Q: The target is a CARD domain-containing protein from Siluroidei: METVRKNKVFLIDTLSADASIVLQHVQNDNIITRRDYNNLNQPNHTHEQIIIKLLDNVTNKGNDACHKFLQMLEKEELQEIFPQLKELFTPDHTSAERESRPAMAQATNQGKGD

The starting nanobody, numbered sequentially along its chain, is: QVQLQESGGGLVQAGGSLRLSCAASGTISDILRMGWYRQAPGKEREFVATILLGGSTKYADSVKGRFTISRDNAKNTVYLQMNSLKPEDTAVYYCAVSEYIPGKPDYWGQGTQVTVSS

Here is the predicted structure of the unmutated complex.
């Protein structure tokens, strides 16, 4: 659950593009209950608000729910929907403090934490 | 705050096998991503393999089918089983770990030499 908390800003920024798809996947993977789904899927909430509440719900369920959530995000189909999730595997970015080439950091800036 | 201890490097004949290990220690409760990179003399450091907390893996094309990455989350340890080694696999192999999804690895090991003779 610390991993979800540490990455909350990234996850909100990435997943808010389509909260409805995210809710479908977390329900289908049994990460949240049908009651949780109904409580989160509020038409008067923004996608960002829905994702914030989802991340809080998953974190409060404990380590097993957080691991299932991270496993869900590792799926190729979600990476196609949310291209920023491809940063989970290998950086397509510059390692600026050591051997990185400054020029390669411009296109995607996936090394943005630096 | 995180220290990486690599082991298992050495000299091996072409066609042989080696198993690298890297244990992470310090004040990390979860390690999102663990991986291996390598750097041959005169070349840029290149990606070899990565494994996520949830178990998903990715490999460089040059090592697919020959190398296998695994991790023991209880020990915060990552392994690289290297089979069918070739002289072009000769490099310093670096362990790397990340706590964050975006960006470069947060911590690097000092490296372990792997030398494959013909």

A: Every structure and binding effect described here comes from prediction, not laboratory measurement.

Q: Where is L52N+Y100S predicted to land relative to the starting design?

A: Far below it. In that parent, CDR2's Leu52 rests against target Glu74, Leu88 and Phe89, and CDR3's Tyr100 against target Lys6. Both replacements are smaller and polar, probably sacrificing packing, but the variant has no reliable pose to inspect.

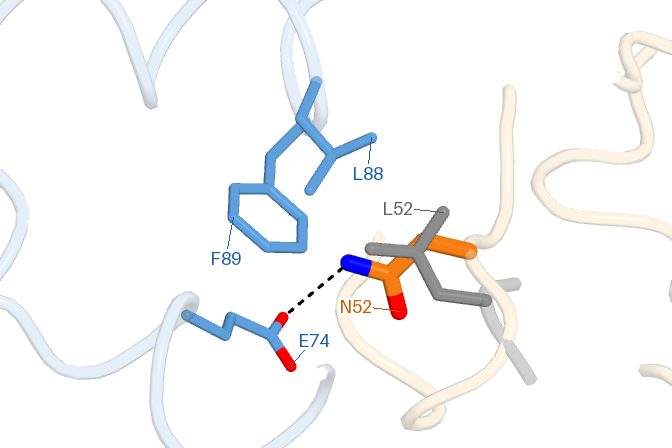
L52N beside target Glu74, Leu88 and Phe89, with the old side chain gray, the new orange and target residues blue. Dashes in these pictures mark polar contacts in a single prediction; only those that persist from model to model count as bonds in the text.

Q: Should we expect D30L+G54Y to improve binding?

A: No, expect a decline. In CDR1, Leu30 trades aspartate's side-chain hydrogen bond to target Thr3 for a backbone one and touches target His67. CDR2's Tyr54 adds contacts with target His67 and Leu70 but loses glycine's hydrogen bond to Gln71. The binder shifts, perhaps to accommodate the ring, though either edit could be responsible.

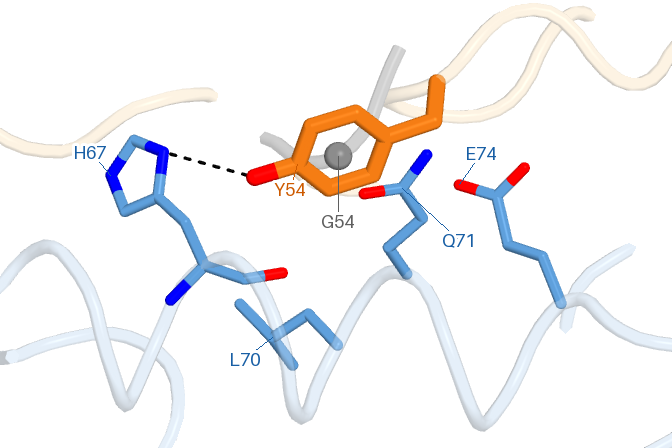
G54Y with target His67, Leu70, Gln71 and Glu74.

Q: Is T50Y+I101S a predicted upgrade or downgrade?

A: A large downgrade, with no dependable pose. The parent's CDR3 Ile101 nestles among target Asn7, Phe10, Leu11, Glu87 and Leu88, a largely hydrophobic site that serine would fill poorly. Tyrosine might also crowd target Phe89, which CDR2's Thr50 touches.

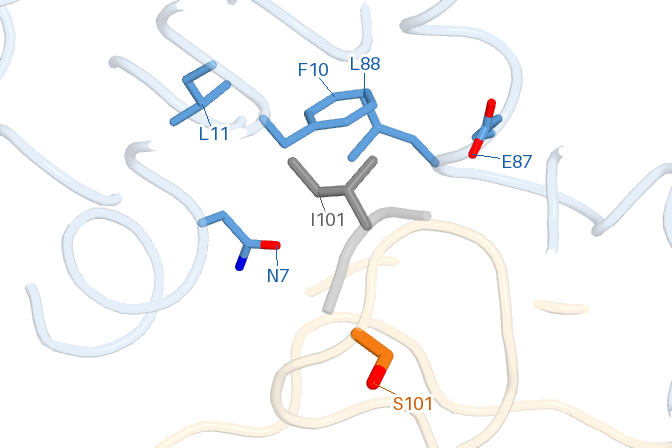
I101S overlaid on the parent's pose, with target Asn7, Phe10, Leu11, Glu87 and Leu88.

Q: How does E99M+P105Y look for predicted binding?

A: Unremarkable, with little change. In CDR3, Met99 gives up glutamate's salt bridge to target Lys6 but keeps the backbone hydrogen bond to Asn7. Tyr105 reaches target Pro91, where proline had no steady contact. The effects may cancel, or both may be small.

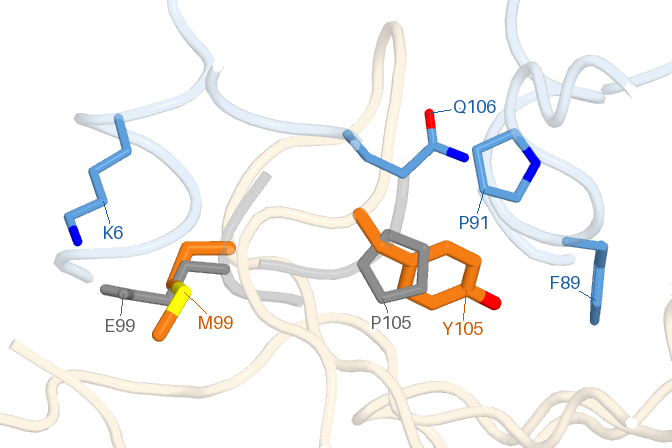
E99M+P105Y with target Lys6, Phe89, Pro91 and Gln106.

Q: Any predicted penalty from Y100G+P105D?

A: Yes, a heavy one. Binder Gly100 loses tyrosine's packing on target Lys6, and Asp105 finds no lasting partner. As the binder moves, CDR2 also loses a contact with target Leu88 and backbone hydrogen bonds to Gln71 and Glu74.

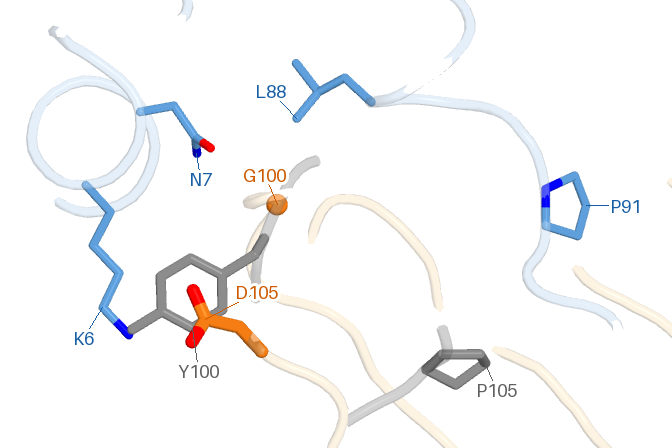
Y100G+P105D with target Lys6, Asn7, Leu88 and Pro91.

Q: Rate Y100G alone in the prediction: helps, hurts, or neutral?

A: It hurts badly, and no trustworthy pose emerges. This edit is therefore damaging by itself. The binder's tyrosine may both cover the hydrocarbon stretch of target Lys6 and brace CDR3, which flexible glycine cannot do.

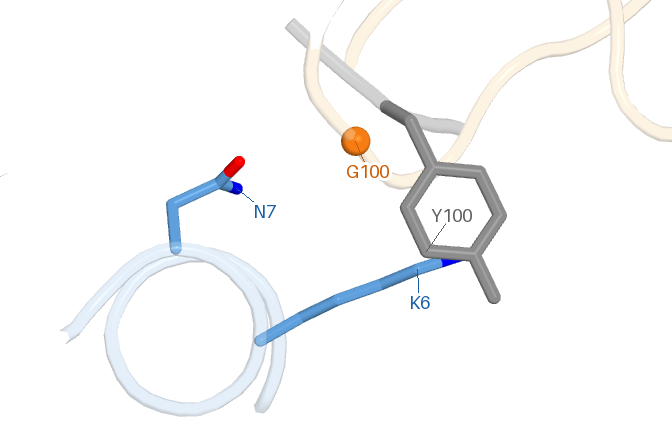
Y100G with target Lys6 and Asn7.

Q: Where does E99R land against the parent in the prediction?

A: On par. Binder Arg99 replaces the salt bridge with a like charge near target Lys6, yet packs against that lysine and keeps the backbone hydrogen bond to Asn7. As with methionine, this suggests the salt bridge is dispensable.

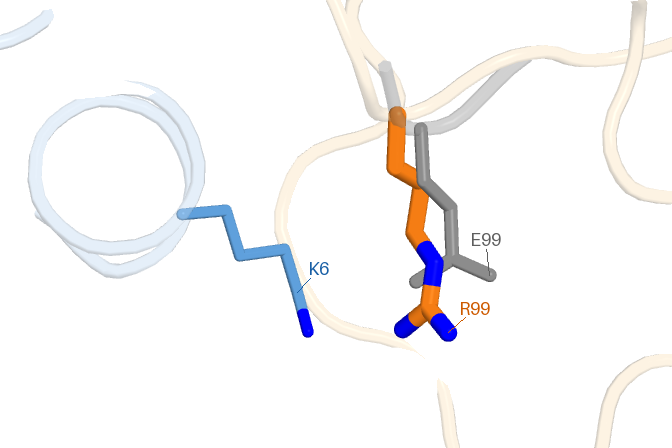
E99R with target Lys6.

Q: If we introduce T50N+K104R, should we expect better binding?

A: Yes, improvement is expected, and this becomes the parent. The edited residues hardly explain it: Asn50 only grazes target Phe89, where threonine packed, and CDR3's Arg104 loses lysine's salt bridge to target Glu97. The shifted pose may matter more, bringing binder Ser29 onto target Glu2 and framework Phe47 onto target Pro91.

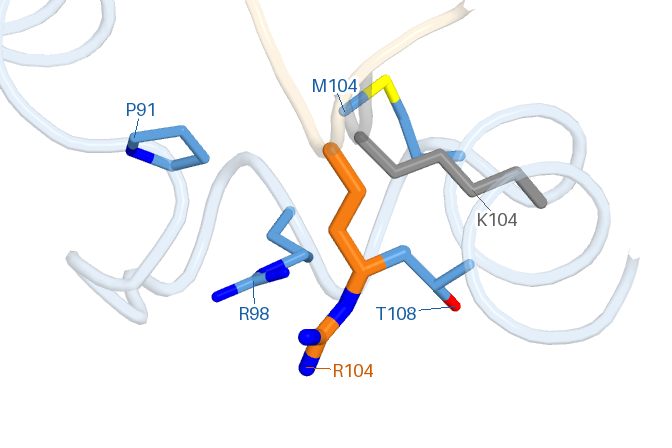
K104R with the old binder overlaid on the new pose, near target Pro91, Arg98, Met104 and Thr108.

Q: For predicted binding, is S29T+Y100D an upgrade or a downgrade?

A: A steep downgrade. Binder Asp100 gains a salt bridge to target Lys6 and a hydrogen bond to Thr3, but CDR1's Thr29 loses serine's contact with target Glu2, and Phe47 leaves target Pro91. Judging also by the glycine variant, charge seems a poor substitute for the ring.

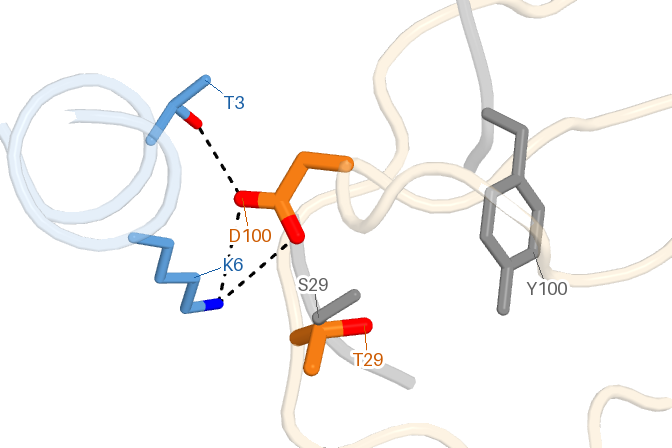
S29T+Y100D with the old binder overlaid on the new pose, near target Thr3 and Lys6.

Q: How does S29N+G103D look in the prediction?

A: Poor; binding deteriorates. Binder Asn29 only brushes target Glu2, where serine packed. CDR3's Asp103 gains contacts with target Thr90 and Pro91 and a salt bridge to Arg98, all of which glycine lacked. Losing glycine's backbone freedom could offset those gains, but the edits cannot be separated.

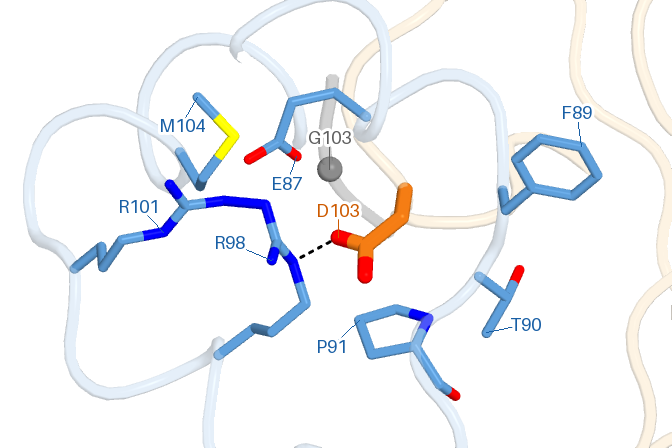
G103D with target Glu87, Phe89, Thr90, Pro91, Arg98, Arg101 and Met104.

Q: Any predicted binding penalty from L32F?

A: Yes, a penalty. CDR1's Phe32 touches target Thr3 and Leu88 just as leucine does, but binder Ile101 loses target Leu11 and Phe47 loses target Pro91. The larger ring probably nudges the binder out of place.

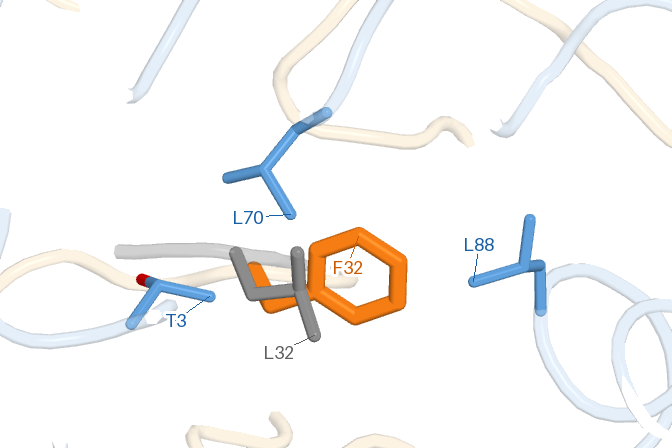
L32F with target Thr3, Leu70 and Leu88.

Q: Is L52F+L53I predicted to help, hurt, or be neutral?

A: It hurts. Both CDR2 positions keep their target partners: Glu74, Leu88 and Phe89 for residue 52, His67 and Leu70 for residue 53. Binder Arg33 loses its hydrogen bond to target Glu87's backbone, but the contacts offer no clear explanation.

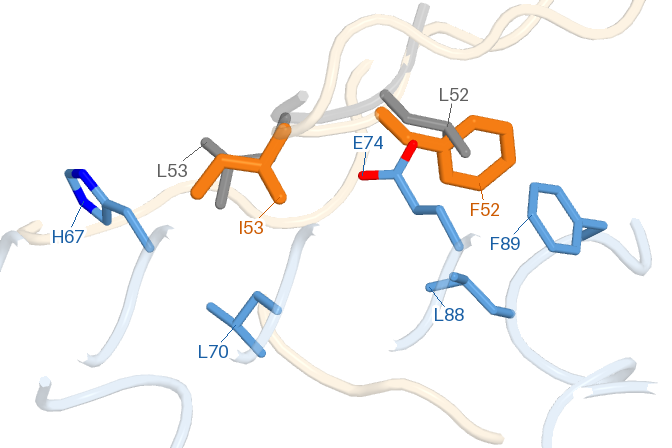
L52F+L53I with target His67, Leu70, Glu74, Leu88 and Phe89.

Q: Where is L32V predicted to land relative to the parent?

A: Below it. The shorter binder Val32 keeps target Thr3 but no longer reaches Leu88, and Ile101 again loses target Leu11. With larger and smaller side chains both falling short, leucine appears to fit best.

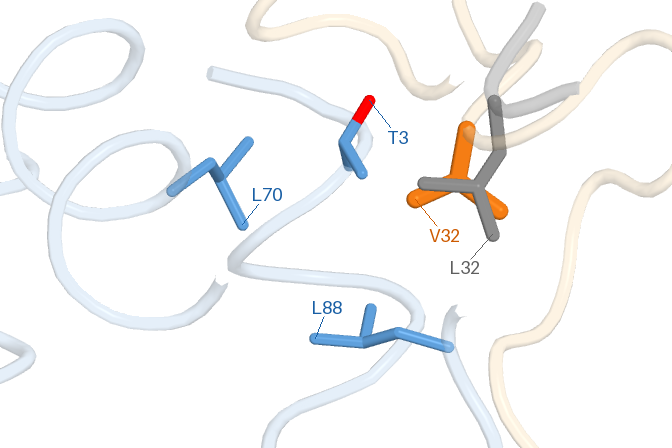
L32V with target Thr3, Leu70 and Leu88.

Q: Should we expect L52Y to improve binding?

A: No, expect no meaningful change. Binder Tyr52 stays on target Leu88 and Phe89, exchanging leucine's Glu74 contact for a hydrogen bond to Phe89's backbone. Binder Leu53 gains a backbone hydrogen bond to target Glu74 while Ser56 loses one. The trades seem to balance, so Leu52 stays.

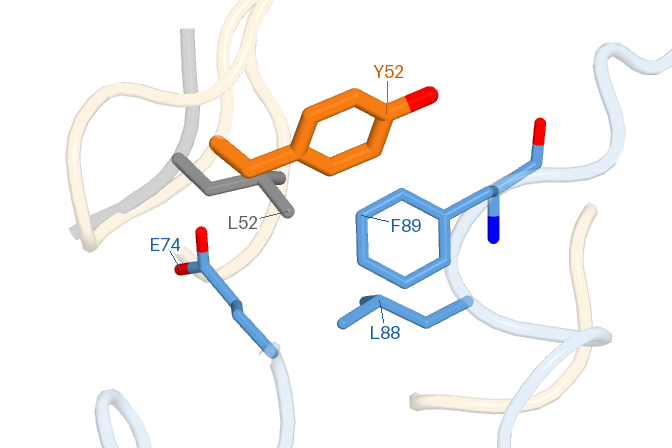
L52Y with target Glu74, Leu88 and Phe89.

Q: Is D30I a predicted upgrade or downgrade?

A: An upgrade, and it is carried forward. Binder Ile30 keeps the backbone hydrogen bond to target Thr3 and adds packing on Cys66, His67 and Leu70, a helical patch that seems to suit a hydrophobic side chain. Binder Leu53 also gains contacts with target Gln71 and Glu74. Leucine at 30, paired with G54Y, reached only His67 of that patch.

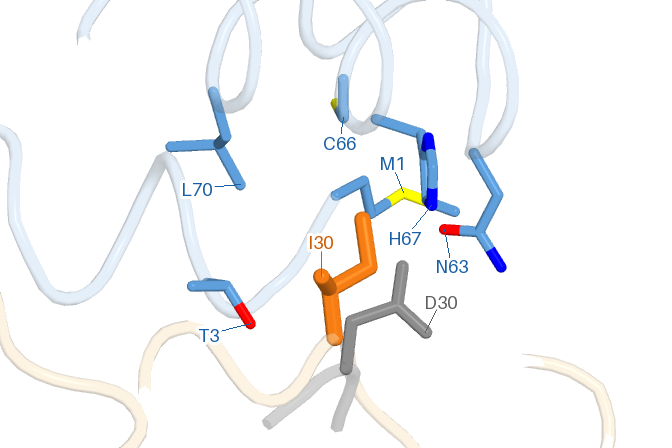
D30I with target Met1, Thr3, Asn63, Cys66, His67 and Leu70.

Q: How does I30Q+L52I look for predicted binding?

A: Poor; it weakens. Binder Gln30 hydrogen-bonds to target Met1 and Thr3 but abandons the Cys66, His67 and Leu70 patch, while Ile52 loses leucine's contact with target Leu88. The new polar bonds apparently fail to repay the lost packing, though neither edit is isolated.

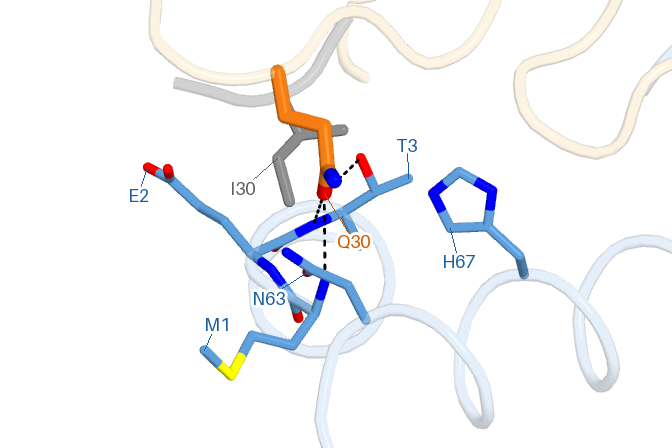
I30Q with the old binder overlaid on the new pose, near target Met1, Glu2, Thr3, Asn63 and His67.

Q: Any predicted penalty from P102A+P105Y?

A: None; it's a bonus, and both edits are kept. CDR3's Ala102 retains proline's contact with target Phe10 and adds Glu87, while Tyr105 gains target Asp92. Binder Ile101 forms a backbone-to-backbone hydrogen bond with target Leu88. Removing the prolines may let the loop settle closer, but P105Y gave no gain alongside E99M, so the credit belongs to the pair.

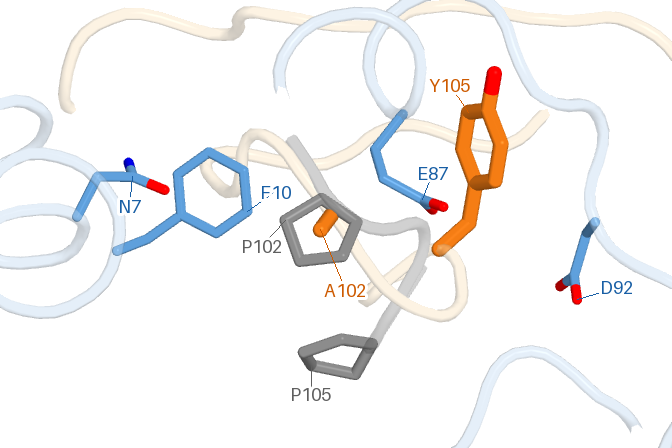
P102A+P105Y with target Asn7, Phe10, Glu87 and Asp92.

Q: Which design is best overall?

A: The one carrying D30I+T50N+P102A+K104R+P105Y, predicted to bind far better than the start, with a confidently modelled interface: QVQLQESGGGLVQAGGSLRLSCAASGTISIILRMGWYRQAPGKEREFVANILLGGSTKYADSVKGRFTISRDNAKNTVYLQMNSLKPEDTAVYYCAVSEYIAGRYDYWGQGTQVTVSS

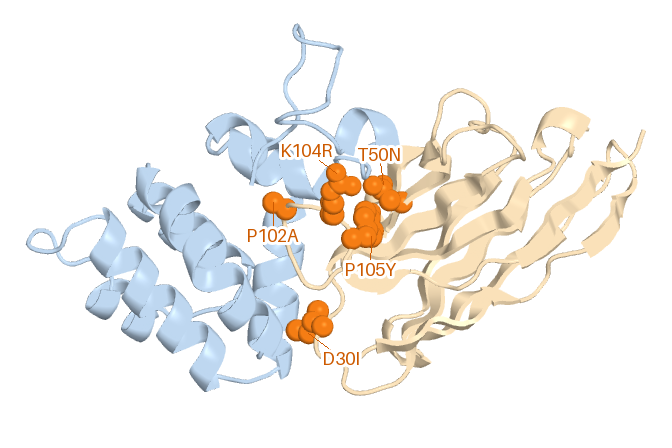
The final complex, target pale blue and binder pale orange, with side chains changed from the start as orange spheres.

Q: What does this target want from a binder?

A: The predictions favor well-fitted hydrophobic packing backed by backbone hydrogen bonds. In CDR3, they favor Tyr100 against target Lys6 and retain Ile101 among target Phe10, Leu11 and Leu88, though Ile101 is only ever changed alongside another residue. In CDR1, they favor Ile30 on target Cys66, His67 and Leu70, with leucine at 32. In CDR2, leucine or tyrosine at 52 covers target Leu88 and Phe89, while Leu53, Gly54 and Ser56 hydrogen-bond to target Glu74. Binder Asn50 with Arg104, and Ala102 with Tyr105, are favored as pairs, and position 99 tolerates either charge or none.

The predictions argue against small or acidic replacements for binder Tyr100, resizing Leu32, and giving up packing for extra salt bridges or side-chain hydrogen bonds.